# Fitting a minibinder to the helix and strands of a GspL-like protein

An aspartate stands out in this site on the GspL-like protein of Escherichia coli. It carries a negative charge on a helix that also presents a patch of leucines, next to strands bearing methionine and phenylalanine.

The target sequence: MNLRSQVTMALKKYRPQADDTRLLAELSAIASTLKSASLSDIEMRGFTFDQKRQTLHLQLRAANFASFDKLRSALAADYVVQQDALQKEGDAVSGGVTLRRK

The starting minibinder, 70 residues long: SNSKRSFESLLRTVKANLDDEDLVSAFLRFYLLFVESLSKYERKKIVAFVKKYKKKIPKKTRGLVREVLA

Modelled complex:
């Protein structure tokens, strides 16, 4: 391996797609955790990831308040979970949750 | 580096990096989770994208591609 190849490999470490790969893997891991906890009624309506703070804010909708309690308990093993106030939205409950990995 | 990321920014990254198995796999799993939250236009756009590039998408992810197209 020559010096030019070593520089090229080092520059690949800082490619933006690596950050997005980690974020998508994180979202997939969260989906797997929810499936394992039998939380199939939770819809992820959107998200925002703050790269600098390494925090993931999820906008969620579920059938009832108990689903949010189960979600928090299921994620607490791997994440610091900050739950926003929950609101009734038609026949469902909606609210945000902010996750930061331990 | 972009401090805020959303669905549209992630789709742009996937389109630019189709050879990245971990990226594409994670995106398709995320898409399947979000499919009910997307508009009909957005769903059609992503399905068309997957159909157009399925031969360039890594073989490891073809099970997920089939689920997206089902």
């Amino acid at each position: 391996m020559n010096l030019r190849s070593q520089v090229t490999m080092a520059l690949k470490k800082y490619r933006p797609q690596a950050d997005d790969t980690r974020l998508l893997a994180e979202l997939s891991a969260i989906a797997s955790t929810l499936k394992s906890a039998s939380l199939s009624d939770i819809e992820m309506r959107g998200f925002t990831f703050d790269q600098k703070r390494q925090t993931l804010h999820l906008q969620l909708r579920a059938a009832n308040f108990a689903s949010f309690d189960k979600l928090r308990s299921a994620l607490a093993a791997d994440y610091v979970v900050q739950q926003d106030a929950l609101q009734k939205e038609g026949d469902a409950v909606s609210g945000g949750v902010t996750l930061r990995r331990k | 580096s972009n401090s805020k990321r959303s669905f549209e920014s992630l789709l742009r990254t996937v389109k630019a990096n189709l050879d990245d198995e971990d990226l594409v796999s994670a995106f398709l799993r995320f898409y399947l989770l979000f499919v009910e939250s997307l508009s009909k236009y957005e769903r059609k756009k992503i399905v068309a994208f997957v159909k157009k590039y399925k031969k360039k998408i890594p073989k490891k992810t073809r099970g997920l591609v089939r689920e997206v197209l089902a």

That aspartate is target D20. Each step below changes the working design, meaning the best binder so far, and is judged against it. All structures and outcomes are computed predictions, untested by experiment.

## Along the binder's second helix

Step 1, L23V, leaves the binder's predicted hold far looser. Binder L23, early in the second helix, rests against target D20 and T21, and with valine there the complex cannot be modelled reliably. The shorter side chain may fail to reach the target helix.

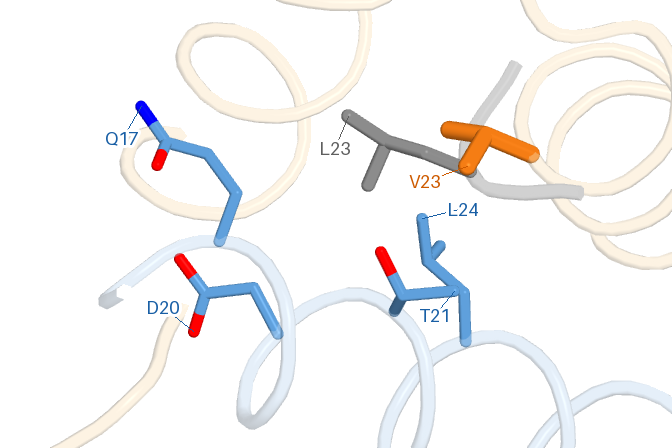
L23V beside target Q17, D20, T21 and L24, with the old side chain gray, the new one orange and target residues blue. Here and below, any dashes link polar atoms that lie close in one sampled model; a bond that most other predictions lack is treated as absent in the text.

Step 2, F34M, is likely to benefit binding. Farther along the same helix, phenylalanine touches target M44, while methionine reaches both M44 and A31, perhaps because a flexible chain fits better between strand and helix. Binder R5 also shifts its backbone hydrogen bond from target F49 to F47. F34M joins the working design.

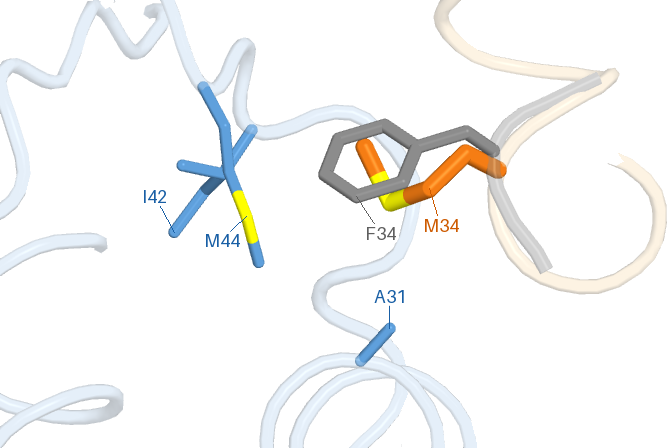
F34M near target A31, I42 and M44, with the old binder laid onto the new pose.

Step 3, L23I+F30N, pushes predicted binding sharply downward. Binder F30 lies mid-helix against target L24, L27, M44 and F47, and the variant finds no dependable placement. Polar asparagine probably suits that greasy patch poorly, though the branched isoleucine may share the blame.

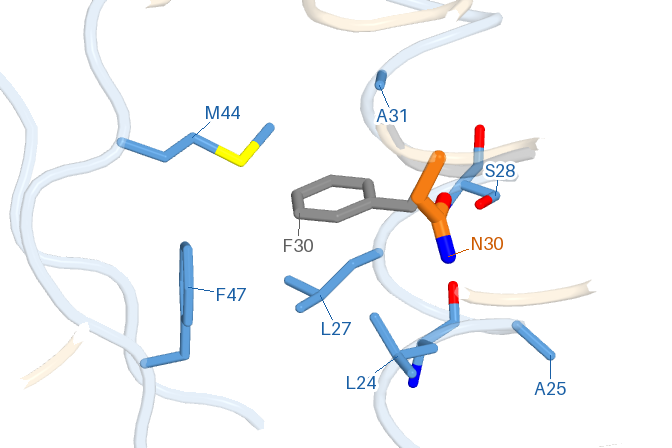
F30N overlaid on the earlier pose, facing target L24, L27, M44 and F47.

## Around the target's aspartate

Step 4, T13Y+F27V, is predicted to weaken binding greatly. T13, on the binder's first helix, hydrogen-bonds to target D20, and binder F27 covers target L24. No trustworthy complex emerges, so crowding by tyrosine and lost coverage from valine both remain possible causes.

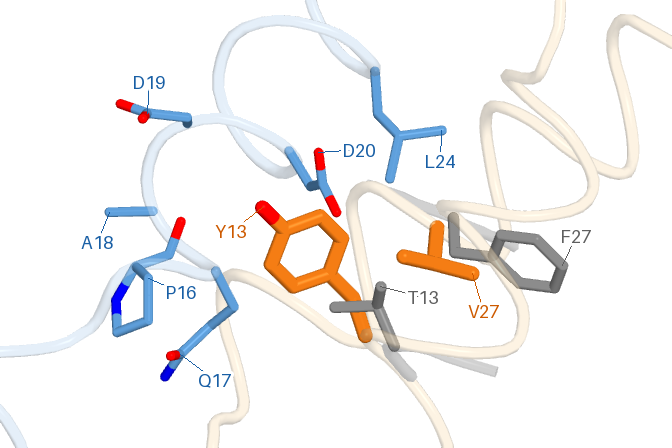
T13Y+F27V overlaid on the earlier pose, near target Q17, D20 and L24.

Step 5, R5I, registers as a large computed regression. R5, on the binder's strand, forms a salt bridge with target D20. Isoleucine touches target L23, F49 and Q51 and makes a backbone hydrogen bond to F49, but it cannot pair with a charge, which plausibly explains the loss.

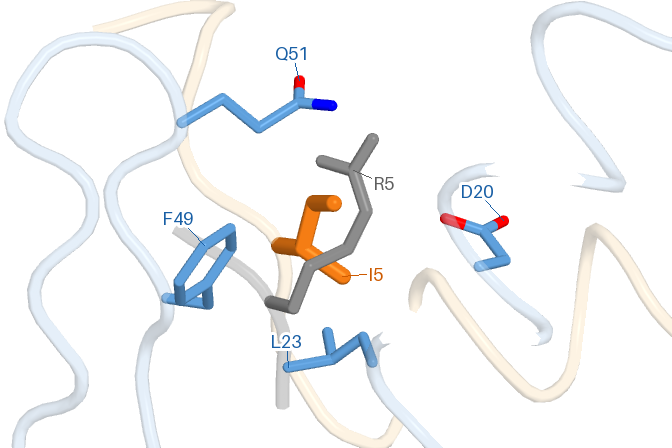
R5I among target D20, L23, F49 and Q51, with the old binder laid onto the new pose.

## The second helix and its neighbours

If L23R is introduced, as in step 6, the predicted verdict is severe impairment. The binder's leucine nestles against target Q17, D20 and T21, whereas the arginine variant has no convincing bound arrangement. Even beside an aspartate, this spot appears to need nonpolar packing more than a positive charge.

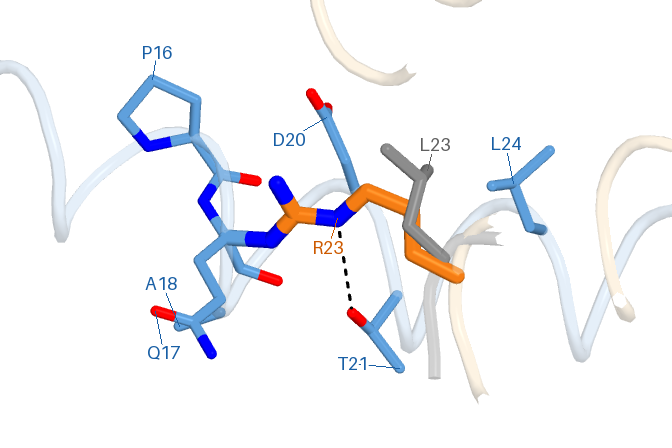
L23R beside target Q17, D20, T21 and L24.

Step 7, S6D+M34E, leaves the modelled grip much weaker. S6, on the binder's strand, only grazes target F47, while binder M34 sits against target A31 and M44. The variant's placement is uncertain. Burying glutamate there would probably be costly, but the effect of S6D cannot be separated out.

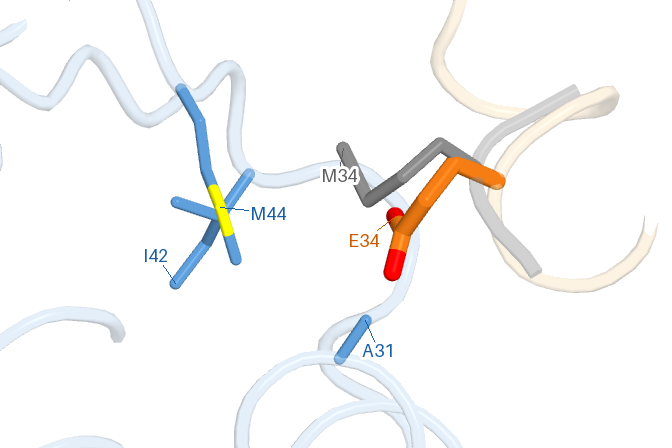
M34E overlaid on the earlier pose, near target A31, I42 and M44.

Step 8, D20L, is likely to be very detrimental to binding. The binder's own D20, in the loop before its second helix, hydrogen-bonds to target Q17. Leucine merely touches Q17, and binder F30 loses target F47. These losses may explain the drop, although binder N17 gains a hydrogen bond to Q17.

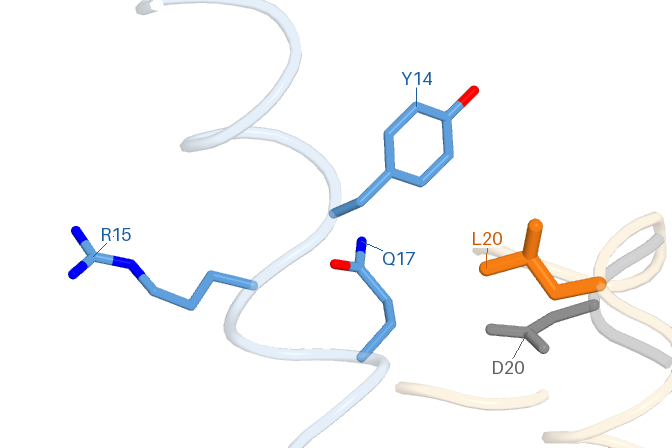
Binder D20L near target Y14, R15 and Q17.

Step 9, A26L+F27L, drives expected binding far down. Both second-helix positions keep touching target L24, and L26 adds target T21. Elsewhere, binder L23 loses target D20, and target F47 loses its contact with binder F30 and its backbone bond to binder R5. The pair may unsettle how the helix sits.

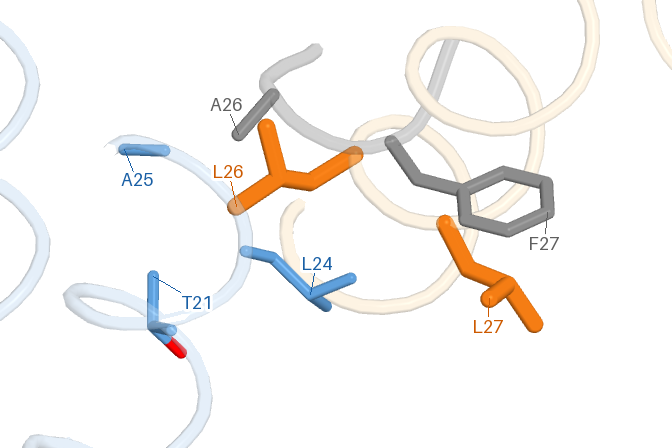
A26L+F27L against target T21, L24 and A25.

In step 10, F27M+F30D is predicted to weaken binding severely. The binder gives up both aromatic rings over target L24, and no reliable complex results. A charge facing the target's leucines is the likelier problem, though neither substitution is tested alone.

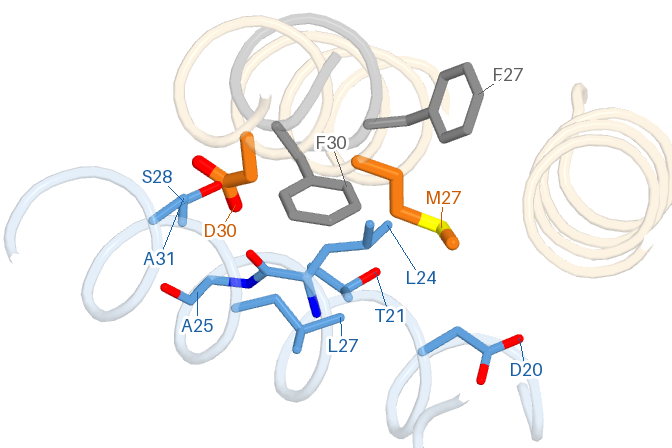
F27M+F30D overlaid on the earlier pose, near target L24, L27 and S28.

Step 11, M34R, comes in as a major predicted setback. Methionine's fit against target A31 and M44 gives way to an unresolved binding mode. Together with the glutamate variant, this suggests that the spot dislikes charge of either sign.

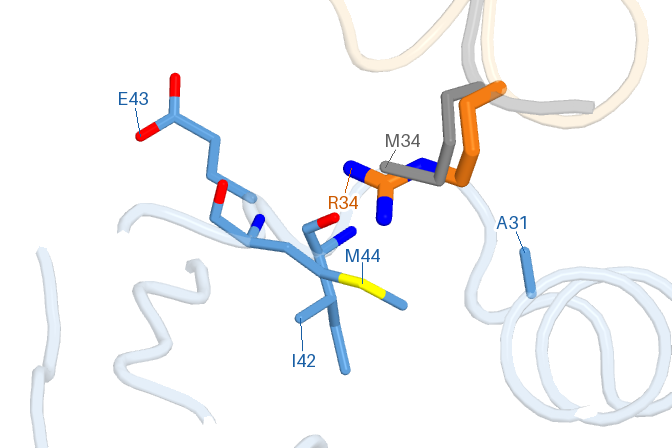
M34R overlaid on the earlier pose, near target A31, E43 and M44.

With L23H in step 12, the computed verdict is heavy impairment. Histidine keeps the contact with target D20 but lacks leucine's contacts with Q17 and T21, and binder R5 loses its backbone bond to target F47. A flat, polar ring seems a poor replacement for leucine's shape.

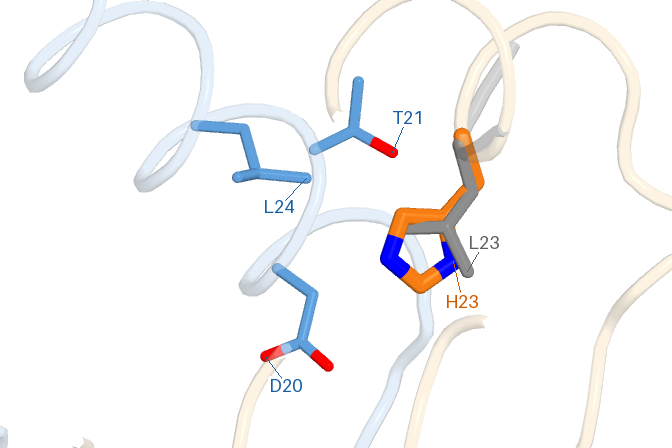
L23H beside target D20, T21 and L24, with the old binder laid onto the new pose.

## Facing the target's L24 and F47

Step 13, L10V+E42M, leaves the predicted hold far tighter. On the binder's first helix, valine keeps leucine's contacts with target D20, L24 and F47. On the third helix, E42 has no lasting target contact, whereas M42 lies against target M44, R45 and F47.

The binder's strand adjusts too. R5 moves its backbone bond from target F47 to F49, nearby S3 bonds to the backbone of target Q51, and K4 reaches target D50. Binder F30, meanwhile, lets go of F47. Methionine's added nonpolar surface is an appealing explanation, but the credit belongs to the pair, and both enter the working design.

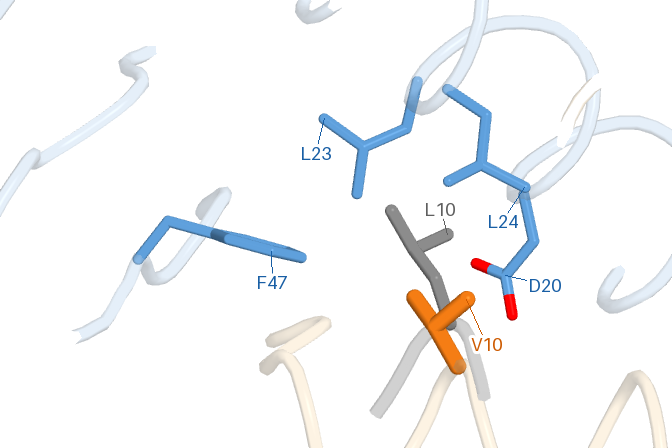
L10V among target D20, L23, L24 and F47, with the old binder laid onto the new pose.

Step 14, V10D, is likely to harm binding badly. Valine sits against target D20, L24 and F47, and the aspartate variant cannot be placed with confidence. Its charge would presumably be repelled by D20 and poorly solvated beside the other two.

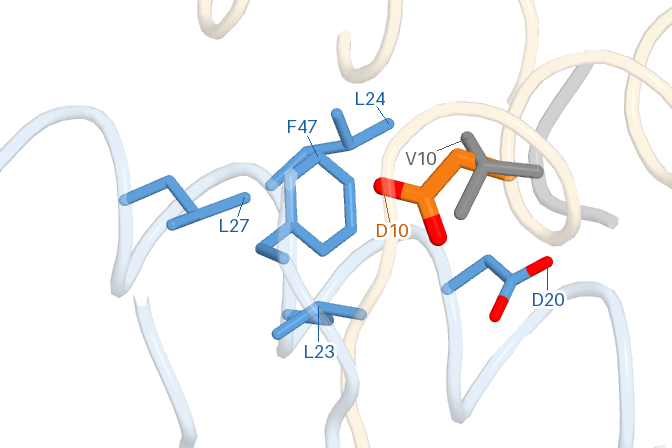
V10D overlaid on the earlier pose, near target D20, L24 and F47.

Step 15, A26G+F30R, sends modelled binding steeply downward. Binder A26 touches target T21 and L24, and binder F30 covers target L24 and L27, but the variant has no credible bound position. Glycine may loosen the helix, while arginine would bring charge to a nonpolar patch.

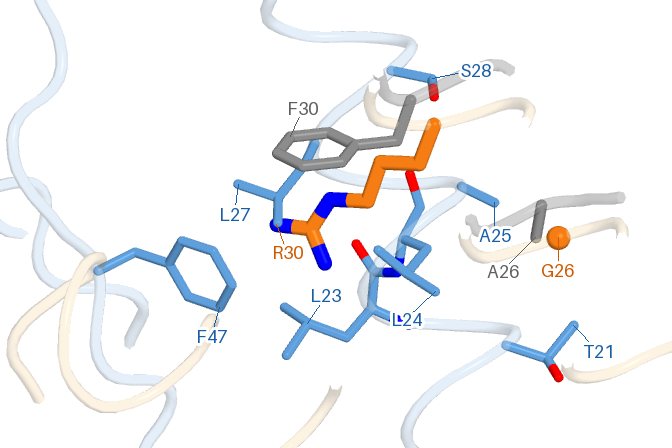
A26G+F30R overlaid on the earlier pose, near target T21, L24 and L27.

Step 16, L11M, is predicted to leave binding about unchanged. Neither side chain at this first-helix position touches the target consistently, which probably explains the indifference. Binder F7 gains a backbone bond to target F47 without evident benefit, and the working design keeps L11.

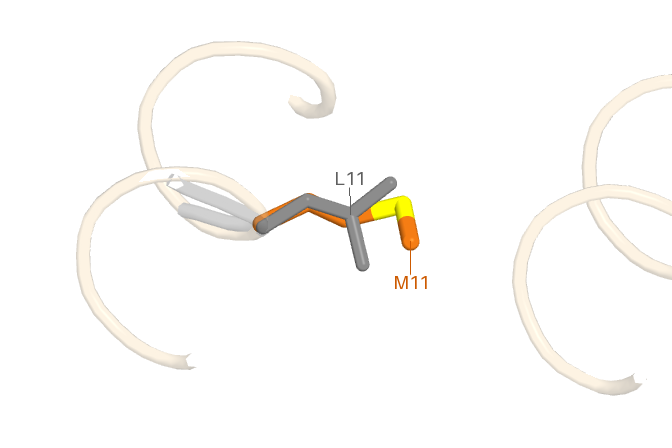
L11M, with no target residue close enough to be drawn.

## The strand pairing and the helix face

Step 17, K4F+A26T, registers essentially no computed change. On the binder's strand, phenylalanine touches target T48 and D50 just as lysine does. Threonine keeps alanine's contacts with target T21 and L24 and adds A25. Both appear tolerated, at least together, but neither is carried forward.

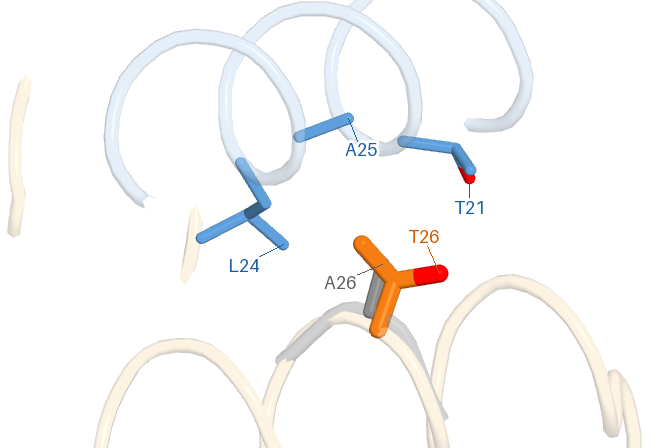
A26T against target T21, L24 and A25.

If R5L+M42L is introduced, as in step 18, the expected verdict is impairment. Binder L5 keeps the backbone bond to target F49 and touches target D19, D20 and L23, but the salt bridge is gone. Binder L42 retains target R45 while losing M44 and F47. Either loss could account for the decline.

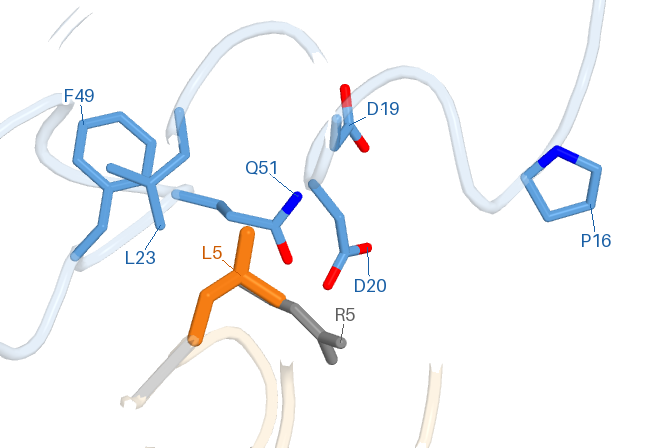
R5L among target D19, D20, L23, F49 and Q51.

Step 19, A26I+F27Y, leaves the predicted hold much as it was, and the pair is not kept. Isoleucine adds target A25 to alanine's contacts, and tyrosine covers target L24 as phenylalanine does. Since position 26 can accept some bulk, the poor showing of A26L+F27L may reflect the missing ring, though leucine's particular shape at 26 could also matter.

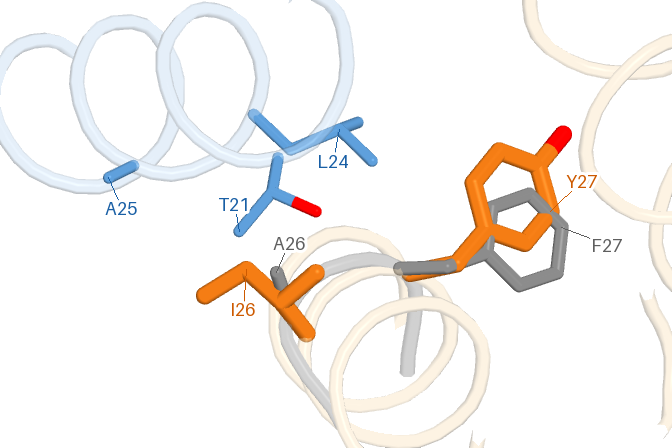
A26I+F27Y against target T21, L24 and A25.

## What the target wants

The best design overall comes from step 13. It carries L10V+F34M+E42M and is predicted to bind far better than the start, with a confidently modelled interface.

Its sequence: SNSKRSFESVLRTVKANLDDEDLVSAFLRFYLLMVESLSKYMRKKIVAFVKKYKKKIPKKTRGLVREVLA

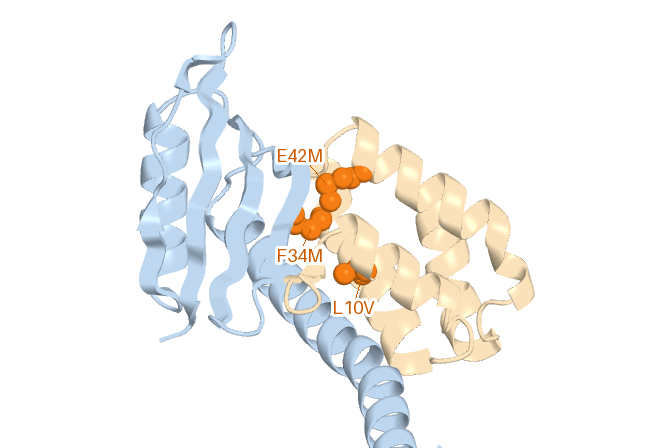
The whole final complex, with the target pale blue, the binder pale orange and the side chains that differ from the start as orange spheres.

The predictions favor polar partners for target D20: a salt bridge from binder R5 and a hydrogen bond from binder T13. Around them they favor nonpolar packing on the target helix, with valine at binder position 10, leucine at 23, phenylalanine at 30 and probably an aromatic ring at 27. The evidence for 13, 27 and 30 comes only from paired substitutions.

Toward the target's strands, they favor flexible methionines at binder positions 34 and 42, both against target M44, alongside backbone hydrogen bonds to target M44, F49 and Q51. Binder positions 4, 11 and 26 allow some variation. The predictions argue against charge at binder positions 10, 23, 30 and 34, against reshaping the leucine at 23, and against trading the binder's R5 or D20 for a greasy side chain.